# Nanobody edits against a bacterial OmpA-like domain-containing protein

Target sequence: MNRRVDIFMKTAKSWQEEFALLRQLAIESGLTEDLKWGHPCYTLENGNVFLIHGFKNYCAIAFFKGALMKDLQGILIQQTENVQSGRQIRFTSLAEIKKMKKTIKSYMAEAIAIEKAGLKVEFTKTVELVIPLEVERLLKKVPGLAVAFKKLTPGRKRAYVLHFAAAKQVKTMEARIERCAPLIMKGKGLNEY

Starting nanobody, numbered sequentially along the chain: QVKLEESGGGLVQAGGSLRLSCAASGRITSAFTFGWFRQTPGKERELVAAISLDTDYTHYADSVKGRFTISRDNAKSTVYLQMNSLKPEDTAVYYCAALDLFSLGEYWGPGTQVTVSS

This is the structural model for those sequences.
């Protein structure tokens, strides 16, 4: 029995009965119980398998490697297309969890097998490059430059964005973009002859 | 894409107070849990306090209960740690961190030093 998780269960303002049942199923799966970030988290020696959390309108099991699960019942939720690994099962009542106990145990068993097998999610190249609106606007002012910039590799894009965004004044940013334009048009990165 | 920056650290005498701030930028949603962690030389980082943005549920380490308060600014993506009745044992590098409950990704700030003199 993990004391910190016991306290979490006693002090939860919502979903207390739902959390208690999900905890029971997690303990029956043979995982190590921990409290991470204030959330019950279930682990094996080499990593986190899933955690239990609640939001205002639902509670959930979040599987760290959910993308690798078969999801034969079609109940795993991917919040956005950019979420590459984590998946959730969501619940809005205790009755829903009770109805799904066998399915939840099956999903937990699959998640455990994935972790024991050492399988890893292969992340695609980052989609998290945030281009400042002012940089975007200035790139569009030069004919063909925005299109050429879009074709650059992610690493080259990132280097240019950091260089441009380091400018404290828009006039300086514009000058940097103008100086880099020939290299960008050639598909080259910052300082690549 | 999520960037965290701590401020408010420094030197303070035992019994004193400090307020740490964590400014978050990027895609912050209600699915985030923020935490303050601390690390002393030779030891692992430990969670000091956490706050869930959707529910405002808070969690505290036993060693800081009653002395530290985590809070947030609803209008801005800023999380605070009010540290009262500071002890020399509270001396550490304090890190702001965030967990995205949708992606299960973690984001970390660079840390700020808090030094409590006796």
């Amino acid at each position: 029995m993990n004391r910190r998780v016991d306290i979490f269960m006693k002090t939860a303002k919502s979903w207390q009965e739902e959390f208690a049942l999900l905890r029971q199923l997690a303990i029956e799966s043979g995982l190590t119980e921990d409290l991470k970030w204030g959330h019950p988290c279930y682990t094996l020696e080499n990593g986190n398998v899933f955690l239990i959390h609640g939001f205002k309108n639902y509670c959930a099991i979040a599987f760290f490697k959910g993308a690798l699960m078969k999801d034969l019942q079609g109940i795993l939720i991917q919040q956005t297309e950019n979420v590459q690994s984590g998946r959730q099962i969501r619940f809005t009542s205790l009755a829903e969890i009770k109805k799904m106990k066998k399915t939840i145990k099956s999903y937990m068993a699959e998640a455990i097998a994935i972790e024991k097998a050492g399988l890893k999610v292969e992340f695609t190249k980052t989609v998290e490059l945030v281009i400042p609106l002012e940089v975007e606007r200035l790139l569009k002012k030069v004919p063909g430059l925005a299109v050429a910039f879009k074709k650059l590799t992610p690493g080259r894009k990132r280097a240019y964005v950091l260089h441009f965004a380091a400018a404290k004044q828009v006039k300086t940013m514009e000058a940097r973009i103008e100086r880099c334009a020939p290299l960008i048009m050639k598909g080259k990165g910052l300082n690549e002859y | 894409q999520v960037k965290l920056e701590e401020s408010g650290g420094g030197l303070v005498q035992a019994g004193g107070s400090l307020r740490l701030s964590c400014a978050a930028s990027g895609r912050i949603t209600s699915a985030f849990t923020f935490g303050w962690f601390r690390q002393t030389p030779g030891k692992e980082r430990e969670l000091v306090a956490a706050i869930s943005l959707d529910t405002d549920y808070t969690h505290y380490a036993d060693s800081v209960k009653g002395r530290f308060t985590i809070s947030r600014d609803n209008a801005k993506s800023t999380v605070y740690l009010q540290m009262n009745s500071l002890k020399p044992e509270d001396t550490a590098v304090y890190y702001c961190a965030a967990l995205d409950l949708f992606s299960l990704g973690e984001y970390w700030g660079p840390g700020t030093q808090v030094t409590v003199s006796s």

Every structure and binding outcome here is a prediction from a modelled interface, not a measurement.

## A31→D

Placing A31→D in CDR1 of the starting nanobody shifted predicted binding unfavorably. Like the alanine, the aspartate lay against target F55, but it found no polar partner, and binder Y57 lost its hydrogen bond to target T11. An unpaired charge beside an aromatic ring may have been costly. The starting design remained the parent.

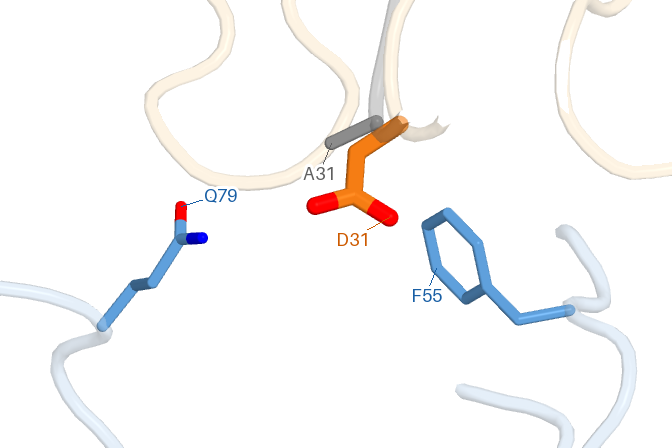
A31→D near target F55 and Q79, with the old side chain in gray, the new one in orange and target residues in blue. In every panel, a dashed line is a polar contact in that particular model; only those that persist from model to model count as bonds in the text.

## L99→M

Modelled with the target, the CDR3 mutant L99→M seemed no different as a binder, and the parent was kept. Both hydrophobic side chains rested on W37, in a target loop. Binder F102 gained a backbone hydrogen bond to target Q79, while binder L101 lost one to target Q88 and binder S103 left target V83. These shifts may have roughly cancelled.

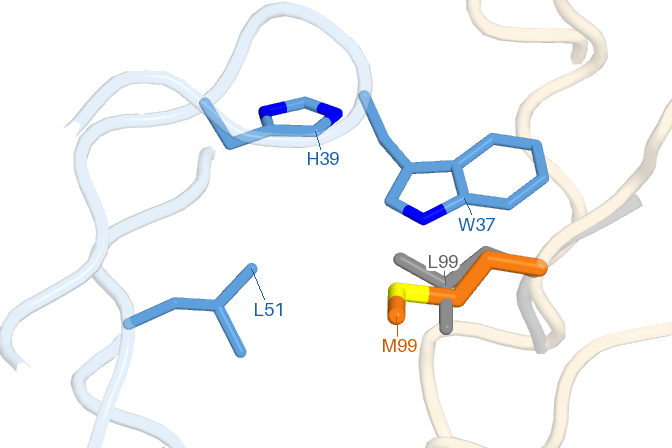
L99→M with target W37, H39 and L51.

## G35→N and L104→I

Together, G35→N in CDR1 and L104→I in CDR3 seemed to hurt predicted binding badly, and neither was kept. In the parent, G35 only grazed target W37, while L104 sat against target L51, A62 and F64. The mutant could not be placed reliably on the target. Crowding near W37 and a poorly fitting isoleucine were both plausible causes, but this pair could not separate them.

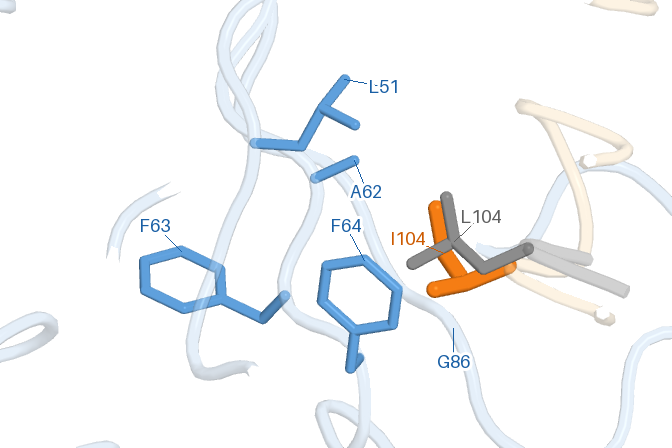
L104→I with target L51, A62, F63, F64 and G86.

## T33→V and L99→M

With T33→V in CDR1 and L99→M in CDR3, predicted binding improved, and this mutant became the parent. Valine kept the threonine's packing against target W37 and H39 but gave up its hydrogen bond to H39. M99 stayed on W37, and CDR3 shifted much as it had with L99→M alone, with binder L101 also leaving target H39.

Since L99→M alone had been neutral, the gain probably came from valine, at least alongside M99. Swapping a hydroxyl for a methyl group may have suited the aromatic surroundings enough to outweigh the lost bond.

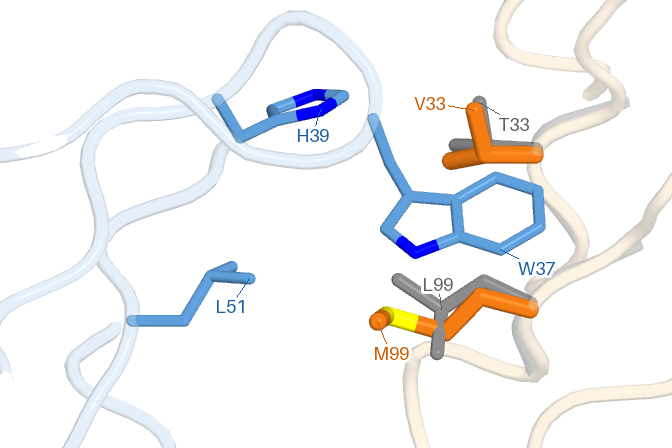
T33→V and L99→M with target W37, H39 and L51.

## Y57→R

Following Y57→R in CDR2, the nanobody was expected to bind less tightly, so the parent stood. The tyrosine had lain against target F8 and T11 and hydrogen-bonded to T11. Arginine merely brushed target F8, K13, S14 and F19, and binder A31 and T55 both came away from target F55. A flexible, charged chain was apparently a poor substitute for the ring.

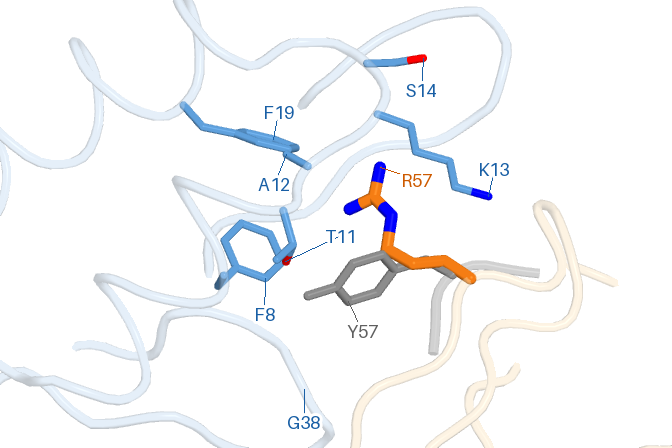
Y57→R with nearby target residues, including F8, T11, K13, S14 and F19.

## H59→M

The CDR2 mutant H59→M was predicted to bind less tightly than the parent and was set aside. Histidine had reached both L35, on a target strand, and G38, in the adjoining loop. Methionine touched only G38, suggesting that the flat ring spanned this surface better than a flexible chain.

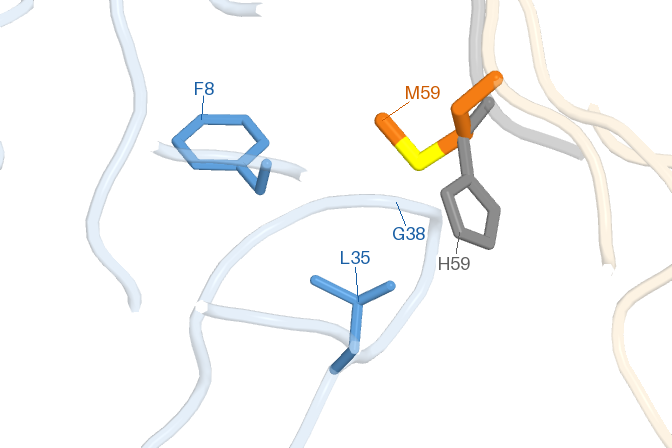
H59→M with target F8, L35 and G38.

## A50→Y and M99→L

Introducing A50→Y in CDR2 and M99→L in CDR3 shifted predicted binding very unfavorably, and both edits were dropped. Where alanine had scarcely reached target W37 and G38, tyrosine pressed on both and hydrogen-bonded to the G38 backbone. Leucine stayed on W37.

The nanobody shifted, however. Binder L101 picked up target H39 and L51, but binder V33, L47 and D54 lost their packing on target H39, W37 and F55, respectively. Leucine had been tolerated at 99 before, so the tyrosine's bulk was the likelier cause, though it was never tested alone.

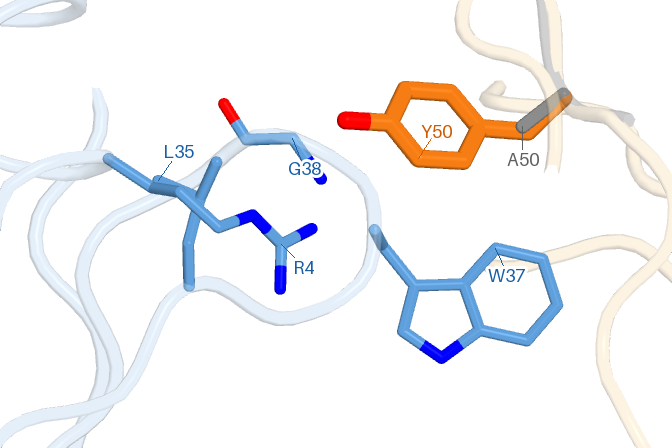
A50→Y with target R4, L35, W37 and G38, the old binder laid onto the new pose.

## Y57→W

In the modelled complex, the Y57→W mutant appeared to be a weaker binder, leaving the parent unchanged. Tryptophan settled on target G38 and H39 instead of F8 and T11, without the tyrosine's hydrogen bond. Binder V33 and W108 lost target W37, and binder H59 lost target L35. Being aromatic was apparently not enough, as the larger ring seemed to unsettle its neighbors.

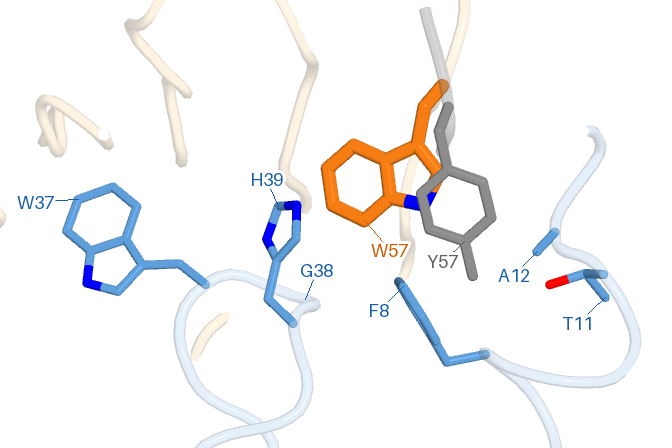
Y57→W with nearby target residues, including F8, T11, W37, G38 and H39.

## T55→A

The T55→A edit in CDR2 seemed to hurt predicted binding and was not carried forward. Threonine had leaned on target F55, whereas alanine made no lasting contact, probably because it was too short. Binder Y57 also moved off target T11, contacting target H39 and hydrogen-bonding to the backbone of target G38 instead.

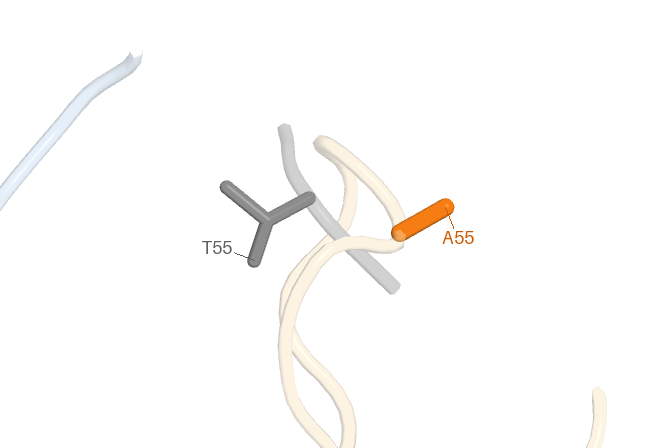
T55→A, with the old binder laid onto the new pose and no target residue close enough to be drawn.

## D54→T

For D54→T in CDR2, predicted binding deteriorated sharply, and the parent was retained. Both residues touched target F55, but only aspartate hydrogen-bonded to the backbone of target K56. Binder F102 also lost its backbone bond to target Q79. The carboxylate probably anchored CDR2 in a way that the shorter, branched threonine could not.

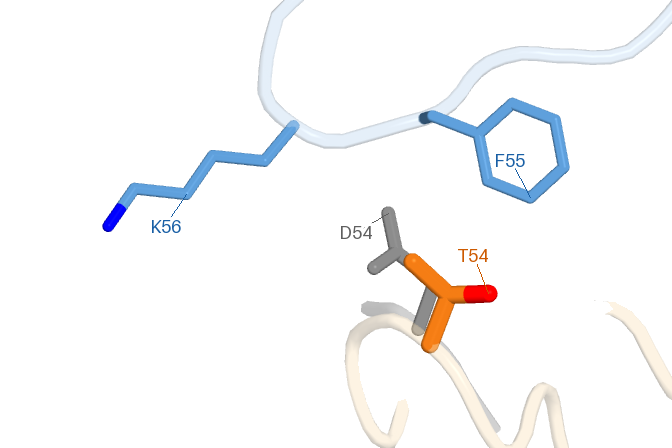
D54→T with target F55 and K56.

## L104→I

After L104→I alone, the nanobody was expected to bind far less tightly, and leucine was kept. It had contacted target A62 and F64, while isoleucine reached only F64. Elsewhere, binder T55 gained target K56 and binder Y57 lost its packing on target T11.

The two side chains are isomers, so shape was the likely issue: isoleucine branches closer to the backbone and may not have reached the strand carrying A62. This edit could have contributed to the earlier result with G35→N, although that did not clear the asparagine.

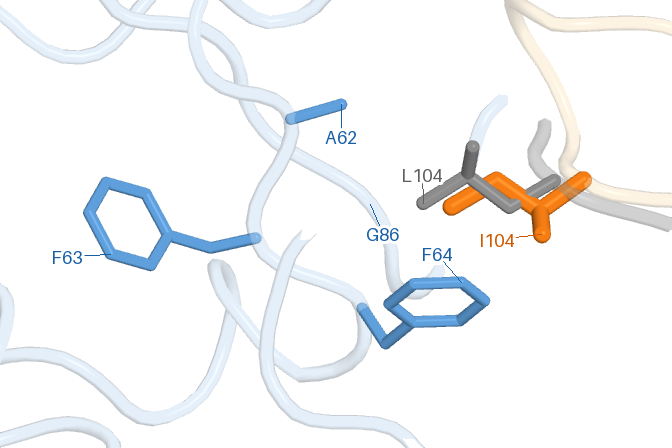
L104→I with target A62, F63, F64 and G86.

## A31→D

Made in the parent carrying V33 and M99, A31→D was predicted to bind more tightly, and this mutant became the new parent. Aspartate kept the contact with target F55 and now also hydrogen-bonded to target Q79. Binder Y57 traded target T11 for G38 and H39, bonding to the G38 backbone, while binder V33 lost contact with H39.

The same edit had been unfavorable in the starting design. Y57 lost its bond to T11 both times, but only here did it and D31 find new polar partners, which may explain the reversal.

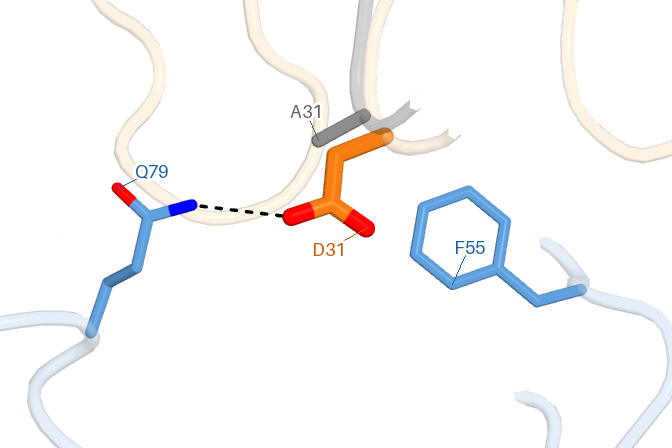
A31→D with target F55 and Q79.

## D100→N

Placing D100→N in CDR3 shifted predicted binding favorably, and the edit was carried forward. Both side chains hydrogen-bonded to target Q79, and the only other difference was that binder D54 stopped packing against target K56. The contacts therefore did not explain the gain. With D31 also engaging Q79, a neutral amide may have eased repulsion between nearby carboxylates.

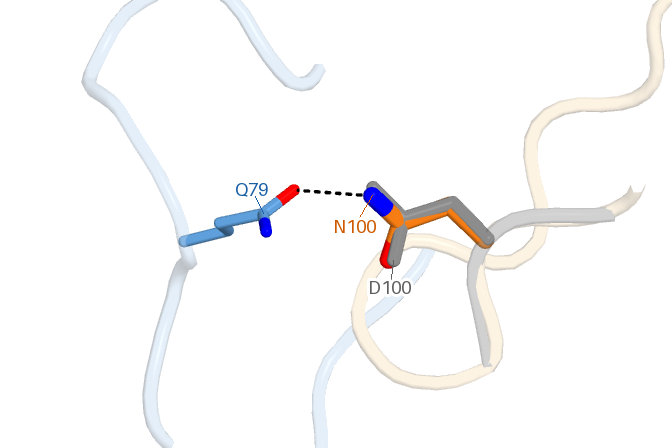
D100→N with target Q79.

## M99→A

The modelled M99→A mutant appeared to be a far weaker binder, and the parent stayed. Methionine had rested on target W37, but with alanine no reliable binding arrangement emerged. Since leucine and methionine had both served here, the position seemed to need hydrophobic bulk against the tryptophan.

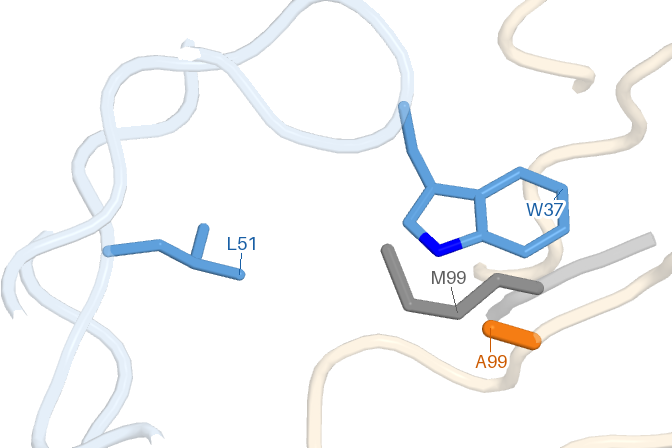
M99→A with target W37 and L51.

## S30→K and G35→R

The CDR1 pair S30→K and G35→R seemed to hurt predicted binding severely and was discarded. The original residues had made only glancing contact, S30 with target F55 and G35 with target W37. With long, positively charged side chains in their place, the complex could not be modelled with confidence. Neither edit was isolated, but both mutants that enlarged G35 lost a dependable pose, which hinted at little room beside W37.

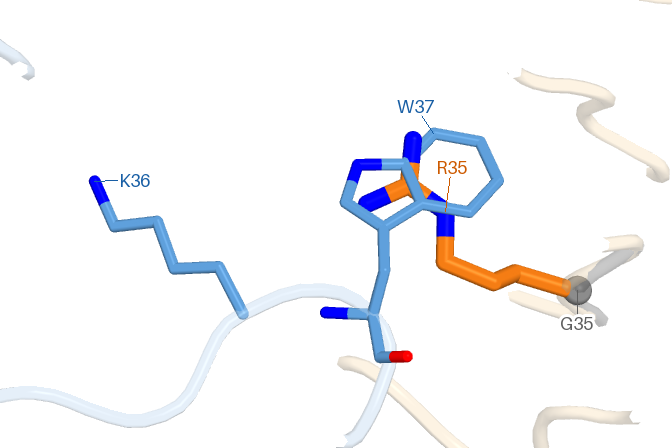
G35→R with target K36 and W37, the mutant laid onto the parent's pose.

## The best design

The best design carried A31→D, T33→V, L99→M and D100→N. It was predicted to bind far better than the start, with a confidently modelled interface.

Final sequence: QVKLEESGGGLVQAGGSLRLSCAASGRITSDFVFGWFRQTPGKERELVAAISLDTDYTHYADSVKGRFTISRDNAKSTVYLQMNSLKPEDTAVYYCAAMNLFSLGEYWGPGTQVTVSS

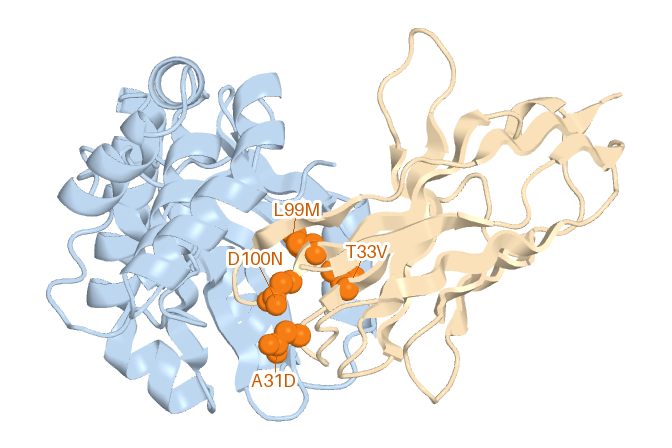
The whole final complex, with the target in pale blue, the binder in pale orange and side chains that differ from the start as orange spheres.

## What the target wants from a binder

The predictions favored a close, largely hydrophobic fit around target W37, supplied by binder V33, F37, L47, A97, M99 and E106. Position 99 did well with methionine or leucine, and valine was preferred at 33 alongside M99. Binder G35 and A50 are probably best left small, although the evidence came only from paired edits.

Around target F55, the predictions favored binder T55 for packing and D54 for its bond to the target K56 backbone. Target Q79 was best served by binder D31 and neutral N100, with D31 helping only once V33 and M99 were present. Binder Y57 and H59 suited the surface around target F8, L35 and G38, and leucine at 104 suited target A62, F63 and F64.

Other contacts went untested: binder L101 on target H39, H53 and F55, binder F102 on target I77 to Q79, Q88 and R90, binder S103 on target V83, and the salt bridge from binder D62 to target R3.

The predictions argued against alanine at binder 55 or 99, threonine at 54, arginine or tryptophan at 57, methionine at 59 and isoleucine at 104. Overall, they favored small changes in polarity that preserved the existing fit over added bulk.